# Side-chain substitutions in a helical minibinder against ProQ

A lone tryptophan, the only one in the target sequence, sits in a helical part of the binding site on the RNA chaperone ProQ. The rest of the site mixes arginines and lysines with small polar residues and nonpolar side chains, spread over helices, strands and loops.

Target sequence: MENSEKLKNSKEVIAYLAERFPACFIANGEAKPLKIGIFQDLAERMAEDPKVSKTLLRTALRQYTSSWRYLHGLKAGMSRVDLDGNPCGELTQEHIDHAKQALKDSKEKVFGPRKEKPAGKKPRPRVKKVDPAKLAVEQNVKVLLGKSPVPATIKEVTRDDVQVELKTGMSVRVKFDHIVL

Starting minibinder, 93 residues: SDDEYEDILFDFIEEFVKLYDAAGNPKRYYYVAGELEDTMVEIGNLINYLEEIPNPSDQLLSIIAQLDQLLNMMYELLEKVDRLIEEMEAAAQ

Modelled complex:
Amino acid sequence: MENSEKLKNSKEVIAYLAERFPACFIANGEAKPLKIGIFQDLAERMAEDPKVSKTLLRTALRQYTSSWRYLHGLKAGMSRVDLDGNPCGELTQEHIDHAKQALKDSKEKVFGPRKEKPAGKKPRPRVKKVDPAKLAVEQNVKVLLGKSPVPATIKEVTRDDVQVELKTGMSVRVKFDHIVL
Amino acid sequence: SDDEYEDILFDFIEEFVKLYDAAGNPKRYYYVAGELEDTMVEIGNLINYLEEIPNPSDQLLSIIAQLDQLLNMMYELLEKVDRLIEEMEAAAQ
Repeated sequence: MENSEKLKNSKEVIAYLAERFPACFIANGEAKPLKIGIFQDLAERMAEDPKVSKTLLRTALRQYTSSWRYLHGLKAGMSRVDLDGNPCGELTQEHIDHAKQALKDSKEKVFGPRKEKPAGKKPRPRVKKVDPAKLAVEQNVKVLLGKSPVPATIKEVTRDDVQVELKTGMSVRVKFDHIVL
Repeated sequence: SDDEYEDILFDFIEEFVKLYDAAGNPKRYYYVAGELEDTMVEIGNLINYLEEIPNPSDQLLSIIAQLDQLLNMMYELLEKVDRLIEEMEAAAQ
């Protein structure tokens, strides 16, 4: 029987860490720079905690320290904190400069130019948009999300859109012009 | 705009489908684990950004919910792949 106490994702783990170590992890507001190598301390302190695993801790810590809130908050004169909030090293200008660059790079990855369709000409539609009346619950279709259609199963058809389930188990809501029969 | 965020959501979903398929190949386990971790950081940052937008539309709330679902499913796949890597490494000793 699986342990139902284990947290599911980084968001929950970060919130839990802020509860356990409130002088170190800040759930809302200005984040504090963390001790270099703090993962080893964290893994040791939480070795017996059934809510987390090393994987959950590692990915949560990476998401926390790579978050735009954390990177934006790194400023000259700040001290790094350990799990108990004790100062344990001054933040150098080199680290501040790297954080600024990391923030810029991260925002570009999210909001920068997406992969484009071939330049020069838009492909003419070769397939008619699907008539919603031809769609049925539990029908196997393909869904065009990016470059190529992926297999999906229709779970709901409304007047305006379709909910499908992918082979991954994920539910996605799309307009009818994303459906390929 | 909310349509632009939806396009980004769909790009992340397509990436997850590709990584899910790649996880069936032991030669790609390390690649899949690394790409999952990197993508999960990007999704987490997008969620945090979107959650700060005031007066969200129903479309934006749906996009955030789907990003959260995607992130949870990526977590589950990453844990599975990490276990497969550990088993593969133990067998190679």

All structures and outcomes were computed rather than measured, with each effect judged from how a predicted interface was rated.

In the starting design, binder helix 1 reached from the target's Phe111 and Arg114 to the strands around Met170. Helix 2 ran past the target's Arg62, Trp68 and Val110, while helix 3 touched both Met170 and the region around Thr55. Each mutant was compared with the parent, meaning the best design up to that point.

## E14G

The substitution E14G, in binder helix 1, was predicted to be beneficial. Glu14 had rested against the target's Gly146 and hydrogen-bonded to the backbone of Lys147 and Ser148, whereas glycine only grazed Leu145. Elsewhere, binder Asp11 gained packing against the target's Arg114, while binder Ile13, Gln66 and Asn72 each gave up contact.

These mostly lost contacts do not explain the gain. One possibility is that holding a carboxylate against the target cost more in lost hydration than its hydrogen bonds repaid. The E14G mutant became the parent.

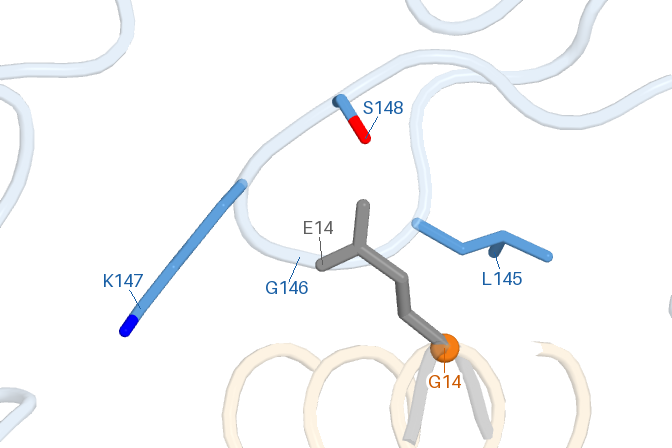
E14G, with the old side chain in gray, the new residue in orange, and target residues Leu145, Gly146, Lys147 and Ser148 in blue. These views use one predicted model apiece and draw its polar contacts as dashes; the description keeps to bonds found in a majority of the models.

## E37K

Reversing a charge in helix 2 with E37K was predicted to be neutral. Glu37 had formed salt bridges with the target's Arg58 and Arg62. Lysine simply lay against Arg62, and the bridge from binder Asp82 to Arg58 also disappeared. Salt bridges open to water often contribute little net energy, which may be why their loss was tolerated. The parent was kept.

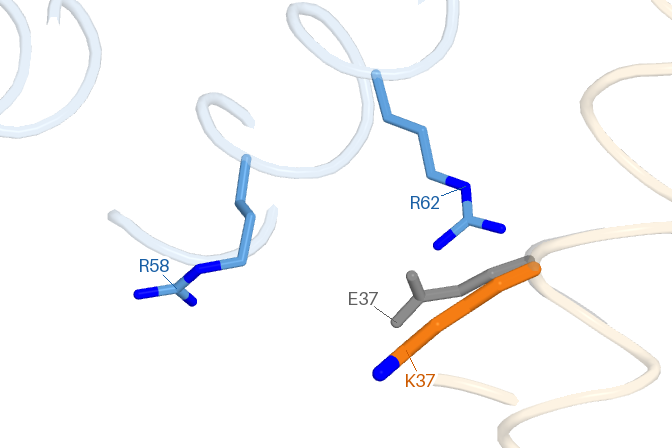
E37K beside the target's Arg58 and Arg62.

## D7P/D11L

The helix 1 pair D7P/D11L was computed to be highly unfavorable. Both aspartates had packed against the target's Arg114 and paired with its charge, and the mutant could not be placed reliably on the target. Neither new side chain can form a salt bridge, and proline also lacks the amide hydrogen that a helix needs. Lost charge pairing, a distorted helix or both could have been responsible, and the pair was dropped.

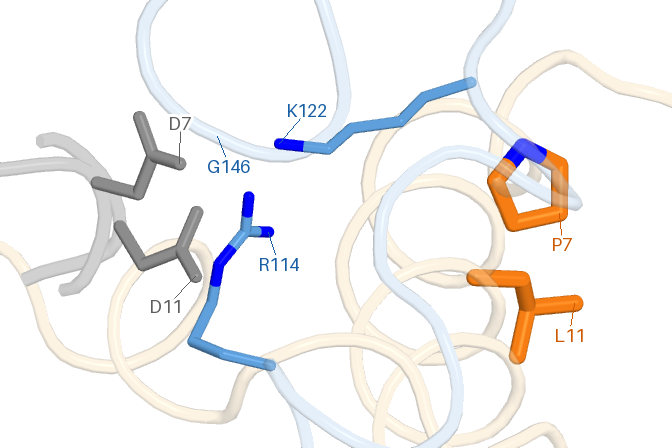
D7P/D11L laid onto the parent's pose, with target residues Arg114, Lys122 and Gly146.

## E37Q

With E37Q, the modelled interaction was essentially unchanged, and the parent stayed. Glutamine, similar in shape to glutamate but uncharged, kept contact with the target's Arg62 without the salt bridges to Arg58 and Arg62. Acidic, basic and neutral side chains had now performed alike at binder position 37, suggesting that its charge mattered little.

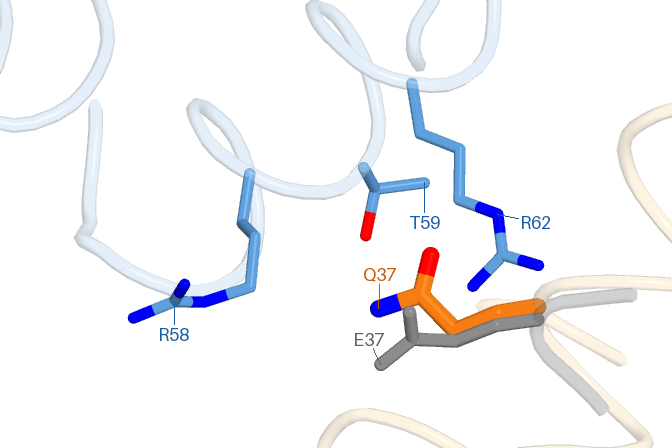
E37Q near Arg58, Thr59 and Arg62 of the target.

## F16Y

Adding a hydroxyl group through F16Y was predicted to be severely deleterious. In the parent, Phe16 of helix 1 leaned on Thr168 in a target loop. The mutant gave no dependable arrangement of the complex, so the cause can only be inferred. The hydroxyl may have crowded its neighbors or been buried without a hydrogen-bonding partner. Phenylalanine was retained.

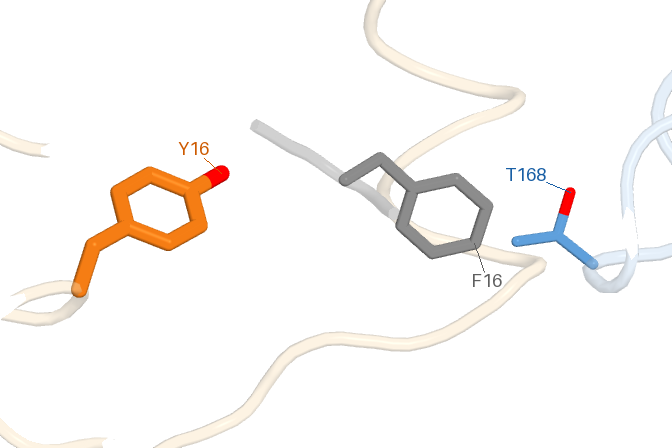
F16Y superimposed on the parent's pose, next to the target's Thr168.

## Q69R

Q69R, in helix 3, was predicted to be harmless but offered no advantage, and it was not adopted. Gln69 had packed against the target's Met170, while arginine only brushed Gly169 and Met170. Because loosening this contact made no appreciable difference, the glutamine was probably a minor contributor.

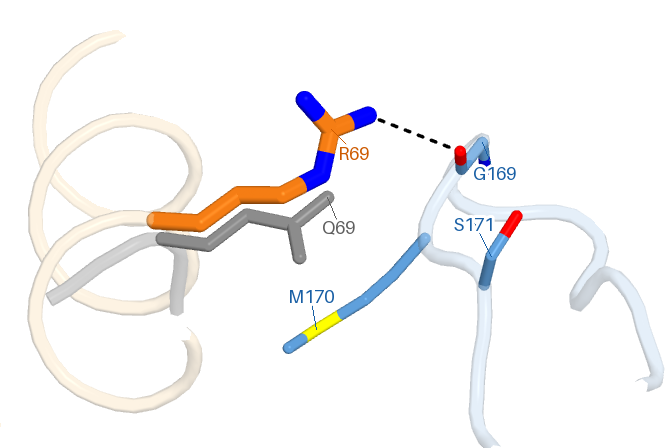
Q69R with the target's Gly169, Met170 and Ser171.

## E37Q/E42F

The double mutant E37Q/E42F left the modelled interaction about as strong as before. Gln37 lay against the target's Arg62 and hydrogen-bonded to it. Further along helix 2, Phe42 covered the same target residues as Glu42 had (Ser106, Lys109 and Val110) but could not hydrogen-bond to Ser106. Binder Asn45 also lost its bond to Ser106, and binder Asp82 its bridge to Arg58.

Since E37Q alone had been neutral, position 42 appeared to accept a nonpolar side chain, perhaps trading polar contacts for buried surface. Neither substitution was carried forward.

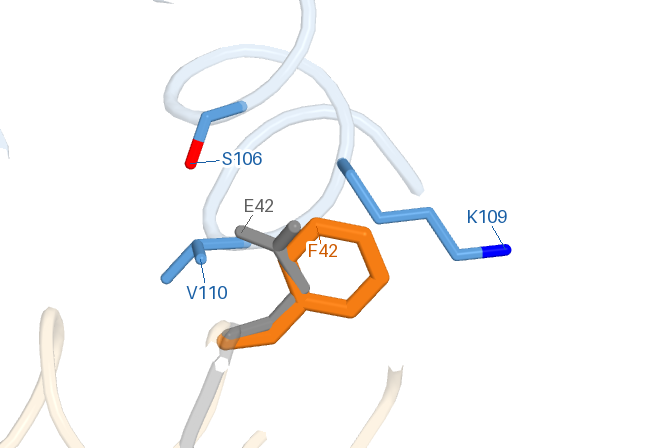
E42F against target residues Ser106, Lys109 and Val110.

## N48T/D82N

The modelled interaction became much weaker with N48T/D82N, and the parent was kept. Asp82 in helix 3 had hydrogen-bonded to the target's Thr55 and formed a salt bridge with Arg58, but asparagine scarcely reached Thr55. In helix 2, Asn48 had only skimmed the target's Gln63, and threonine made no lasting contact. Binder Tyr5 also came away from Phe111.

Position 82 showed the larger change in contacts, although neither substitution was tested alone. Its bridge to Arg58 had already vanished in neutral mutants, so losing that bridge was unlikely to be the whole explanation.

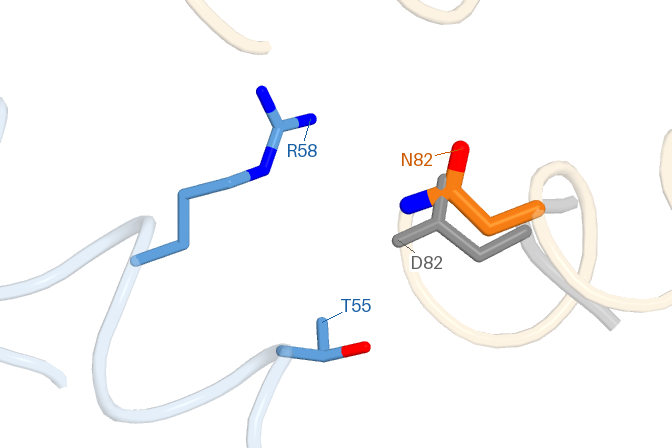
D82N beside the target's Thr55 and Arg58.

## N45Q/E79T

N45Q/E79T was predicted to be very harmful and was set aside. Asn45 in helix 2 had hydrogen-bonded to the target backbone at Ser66 and Trp68, bonded to Ser106, and nestled against Ser67 and Trp68. Glutamine, one methylene longer, kept the Ser66 bond and still touched and bonded to Trp68, but no longer through that residue's backbone. In helix 3, Thr79 exchanged a salt bridge with the target's Lys6 for a faint contact with Thr55.

Binder Tyr5 and Ile8 both left Phe111, and Glu42 lost its bond to Ser106, although Tyr75 gained contacts with the target's Asn9 and Ser10. A longer amide may have disturbed the fit, but its effect cannot be separated from that of E79T.

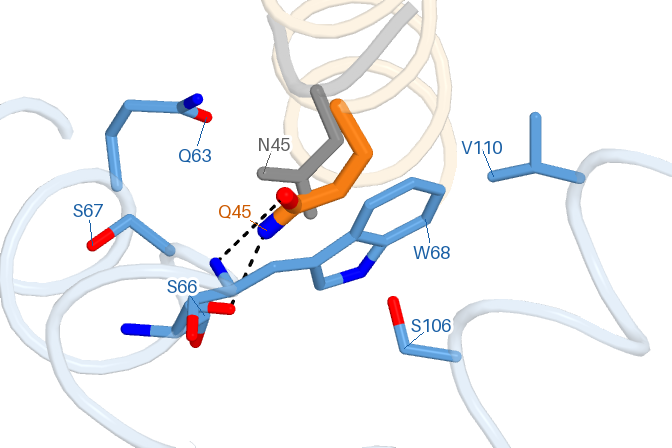
N45Q among target residues Gln63, Ser66, Ser67, Trp68, Ser106 and Val110.

## F16L/L70A

Trimming nonpolar side chains with F16L/L70A had no clear computed effect, so the parent stood. Leu16 no longer rested on the target's Thr168 and only approached Met170. Ala70 in helix 3 still packed against Met170, as leucine had, while binder Phe10 lost contact with Val172. In this combination, at least, position 16 did not need an aromatic ring, and it seemed to tolerate a smaller side chain better than the larger, more polar tyrosine.

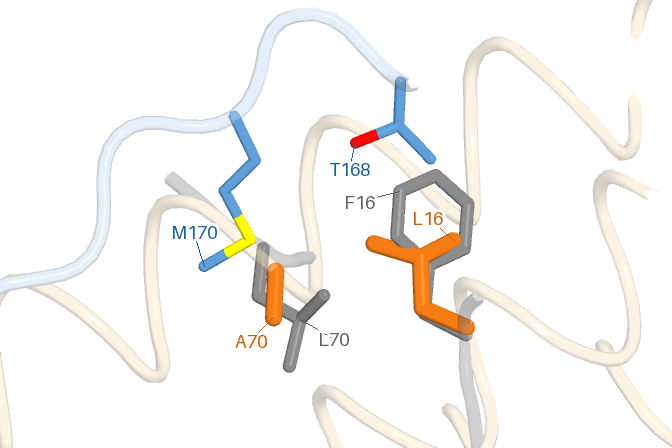
F16L/L70A with Thr168 and Met170 of the target.

## L78W

L78W, in helix 3, was computed to be strongly unfavorable. Leu78 had sat against the target's Thr55, and with tryptophan in its place the position of the binder became uncertain. The rigid indole ring may have been too large for the space beside this target helix. Leucine remained in the parent.

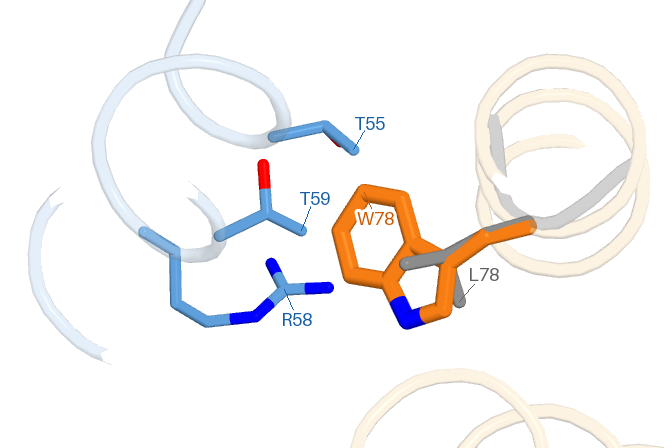
L78W overlaid on the parent's pose, with target residues Thr55, Arg58 and Thr59.

## N45E

The single substitution N45E made the modelled interaction weaker and was not kept. Glutamate preserved the packing on the target's Ser67 and Trp68 and the bond to the Trp68 backbone, and it added a bond to Gln63. However, the bonds to Ser66 and Ser106 were gone, binder Tyr49 left Trp68, and binder Tyr5 left Phe111.

Asparagine can both donate and accept hydrogen bonds, whereas a carboxylate only accepts them. Together with the mutant containing Gln45, this result suggested that a short amide best matched this stretch of target backbone.

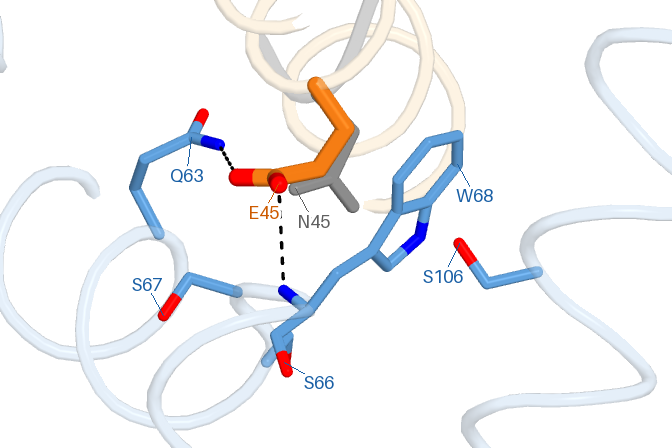
N45E with the target's Gln63, Ser66, Ser67, Trp68 and Ser106.

## E4F

Near the start of helix 1, E4F was predicted to be helpful. Glu4 had made no persistent contact with the target, but phenylalanine settled against Phe111, while binder Tyr5 gave up its own contact with that ring. Position 4 may offer a better angle for covering Phe111, and stacking nonpolar rings together shields both from water. E4F joined E14G in the new parent.

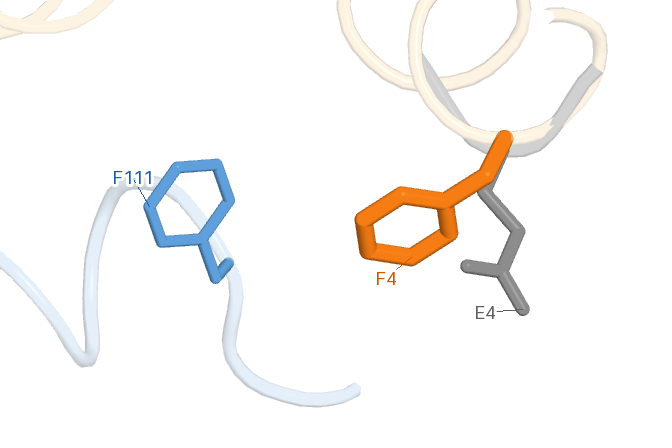
E4F and the target's Phe111.

## D68Q

Removing a charge from helix 3 with D68Q was predicted to be neutral. Neither the binder's Asp68 nor the glutamine replacing it engaged the target steadily, so there was probably little to gain or lose. The parent was unchanged.

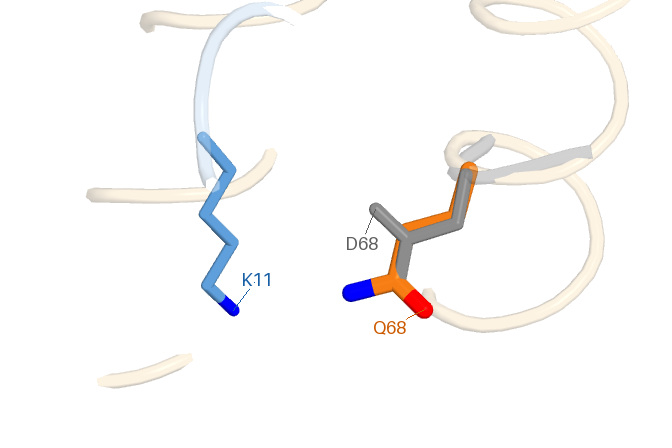
D68Q, shown with the target's Lys11.

## M40F/L46P

M40F/L46P, both in helix 2, made the modelled interaction far weaker. Met40 had hydrogen-bonded through its backbone to the target's Gln63, and Leu46 had packed against Val110 and Phe111. No trustworthy placement emerged for the mutant. Proline could have both bent the helix and removed a nonpolar contact, although the bulk of Phe40 may also have contributed. Both substitutions were discarded.

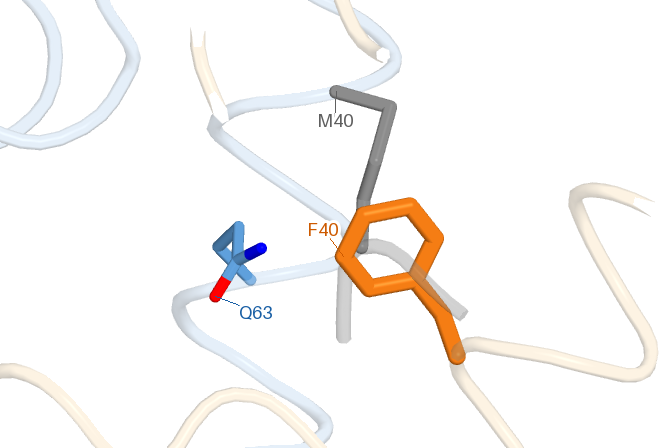
M40F laid onto the parent's pose near the target's Gln63.

## E42H/N72Y

The combination E42H/N72Y was predicted to be strongly deleterious, and the parent was retained. The binder shifted on the target. His42 bonded to Glu116 in place of the contacts with Ser106, Lys109 and Val110. Tyr72 in helix 3 lay against the target's Trp68, Arg69 and His72, whereas Asn72 had lightly touched Lys8 and Asn9.

Binder Phe4 moved to Pro118, Gly120 and Lys121, both it and Ile8 left Phe111, and Asp11 lost its bridge to Arg114. The new contacts apparently did not compensate for the old, and either substitution could have driven the shift.

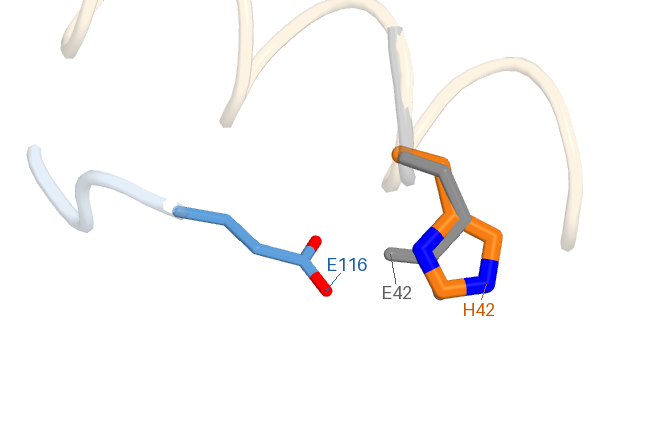
E42H and the target's Glu116, with the parent binder laid onto the mutant's pose.

## E42L/Y75M

With E42L/Y75M, the modelled interaction became stronger. Leu42 kept the packing against the target's Lys109 and Val110 but gave up Ser106, as did binder Asn45. In helix 3, Met75 touched Thr55 and Leu56, as Tyr75 had in the parent, and also reached Thr59. Binder Asp7 regained a salt bridge with Arg114, and Glu79 gained packing against Thr55.

Leucine plausibly suited valine and the hydrocarbon stem of lysine, while flexible methionine may have followed the target helix more closely than a ring could. Neither can be credited alone, especially as nonpolar Phe42 had brought no gain. Both were carried forward.

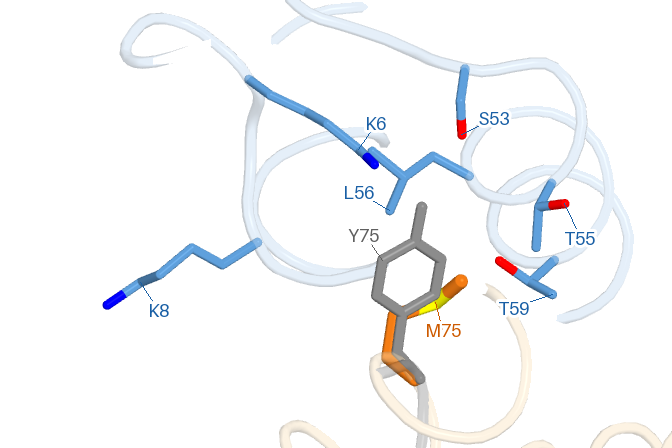
Y75M with target residues Lys6, Lys8, Ser53, Thr55, Leu56 and Thr59.

## The resulting design and what ProQ favors

The best design overall was E4F/E14G/E42L/Y75M. Its modelled interaction was far stronger than that of the starting design, and its interface was predicted with confidence.

Final sequence: SDDFYEDILFDFIGEFVKLYDAAGNPKRYYYVAGELEDTMVLIGNLINYLEEIPNPSDQLLSIIAQLDQLLNMMMELLEKVDRLIEEMEAAAQ

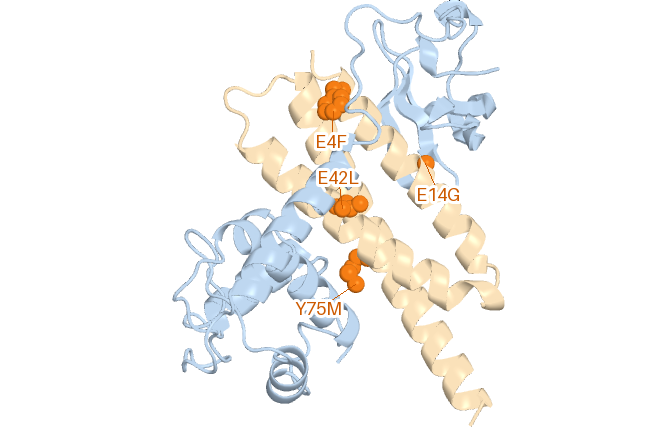
The whole final complex, with ProQ in pale blue, the binder in pale orange, and side chains that differ from the start as orange spheres.

The predictions favor a binder that covers the target's Val110 and Phe111 with nonpolar side chains, supplied here by Phe4, Ile8, Leu42, Leu46 and Tyr49. Beside the target's Trp68, they favor the short amide of Asn45, bonded to the backbone. Against the helix bearing Thr55, they favor the medium-sized Met75 and Leu78. On the target's strands and adjoining loop, binder Phe10, Ile13, Phe16 and Met73 provide nonpolar contact, and glycine is preferred to glutamate at position 14.

Acidic residues appear worth keeping at binder positions 7 and 11, facing Arg114, and at 79 and 82, facing Lys6, Thr55 and Arg58, although that evidence comes from double mutants. Charge matters little at positions 37, 68 and 69. The predictions argue against tyrosine at 16, tryptophan at 78 and glutamate at 45. With less certainty about the individual cause, they also disfavor glutamine at 45, prolines within the contact helices, and the pairing of His42 with Tyr72.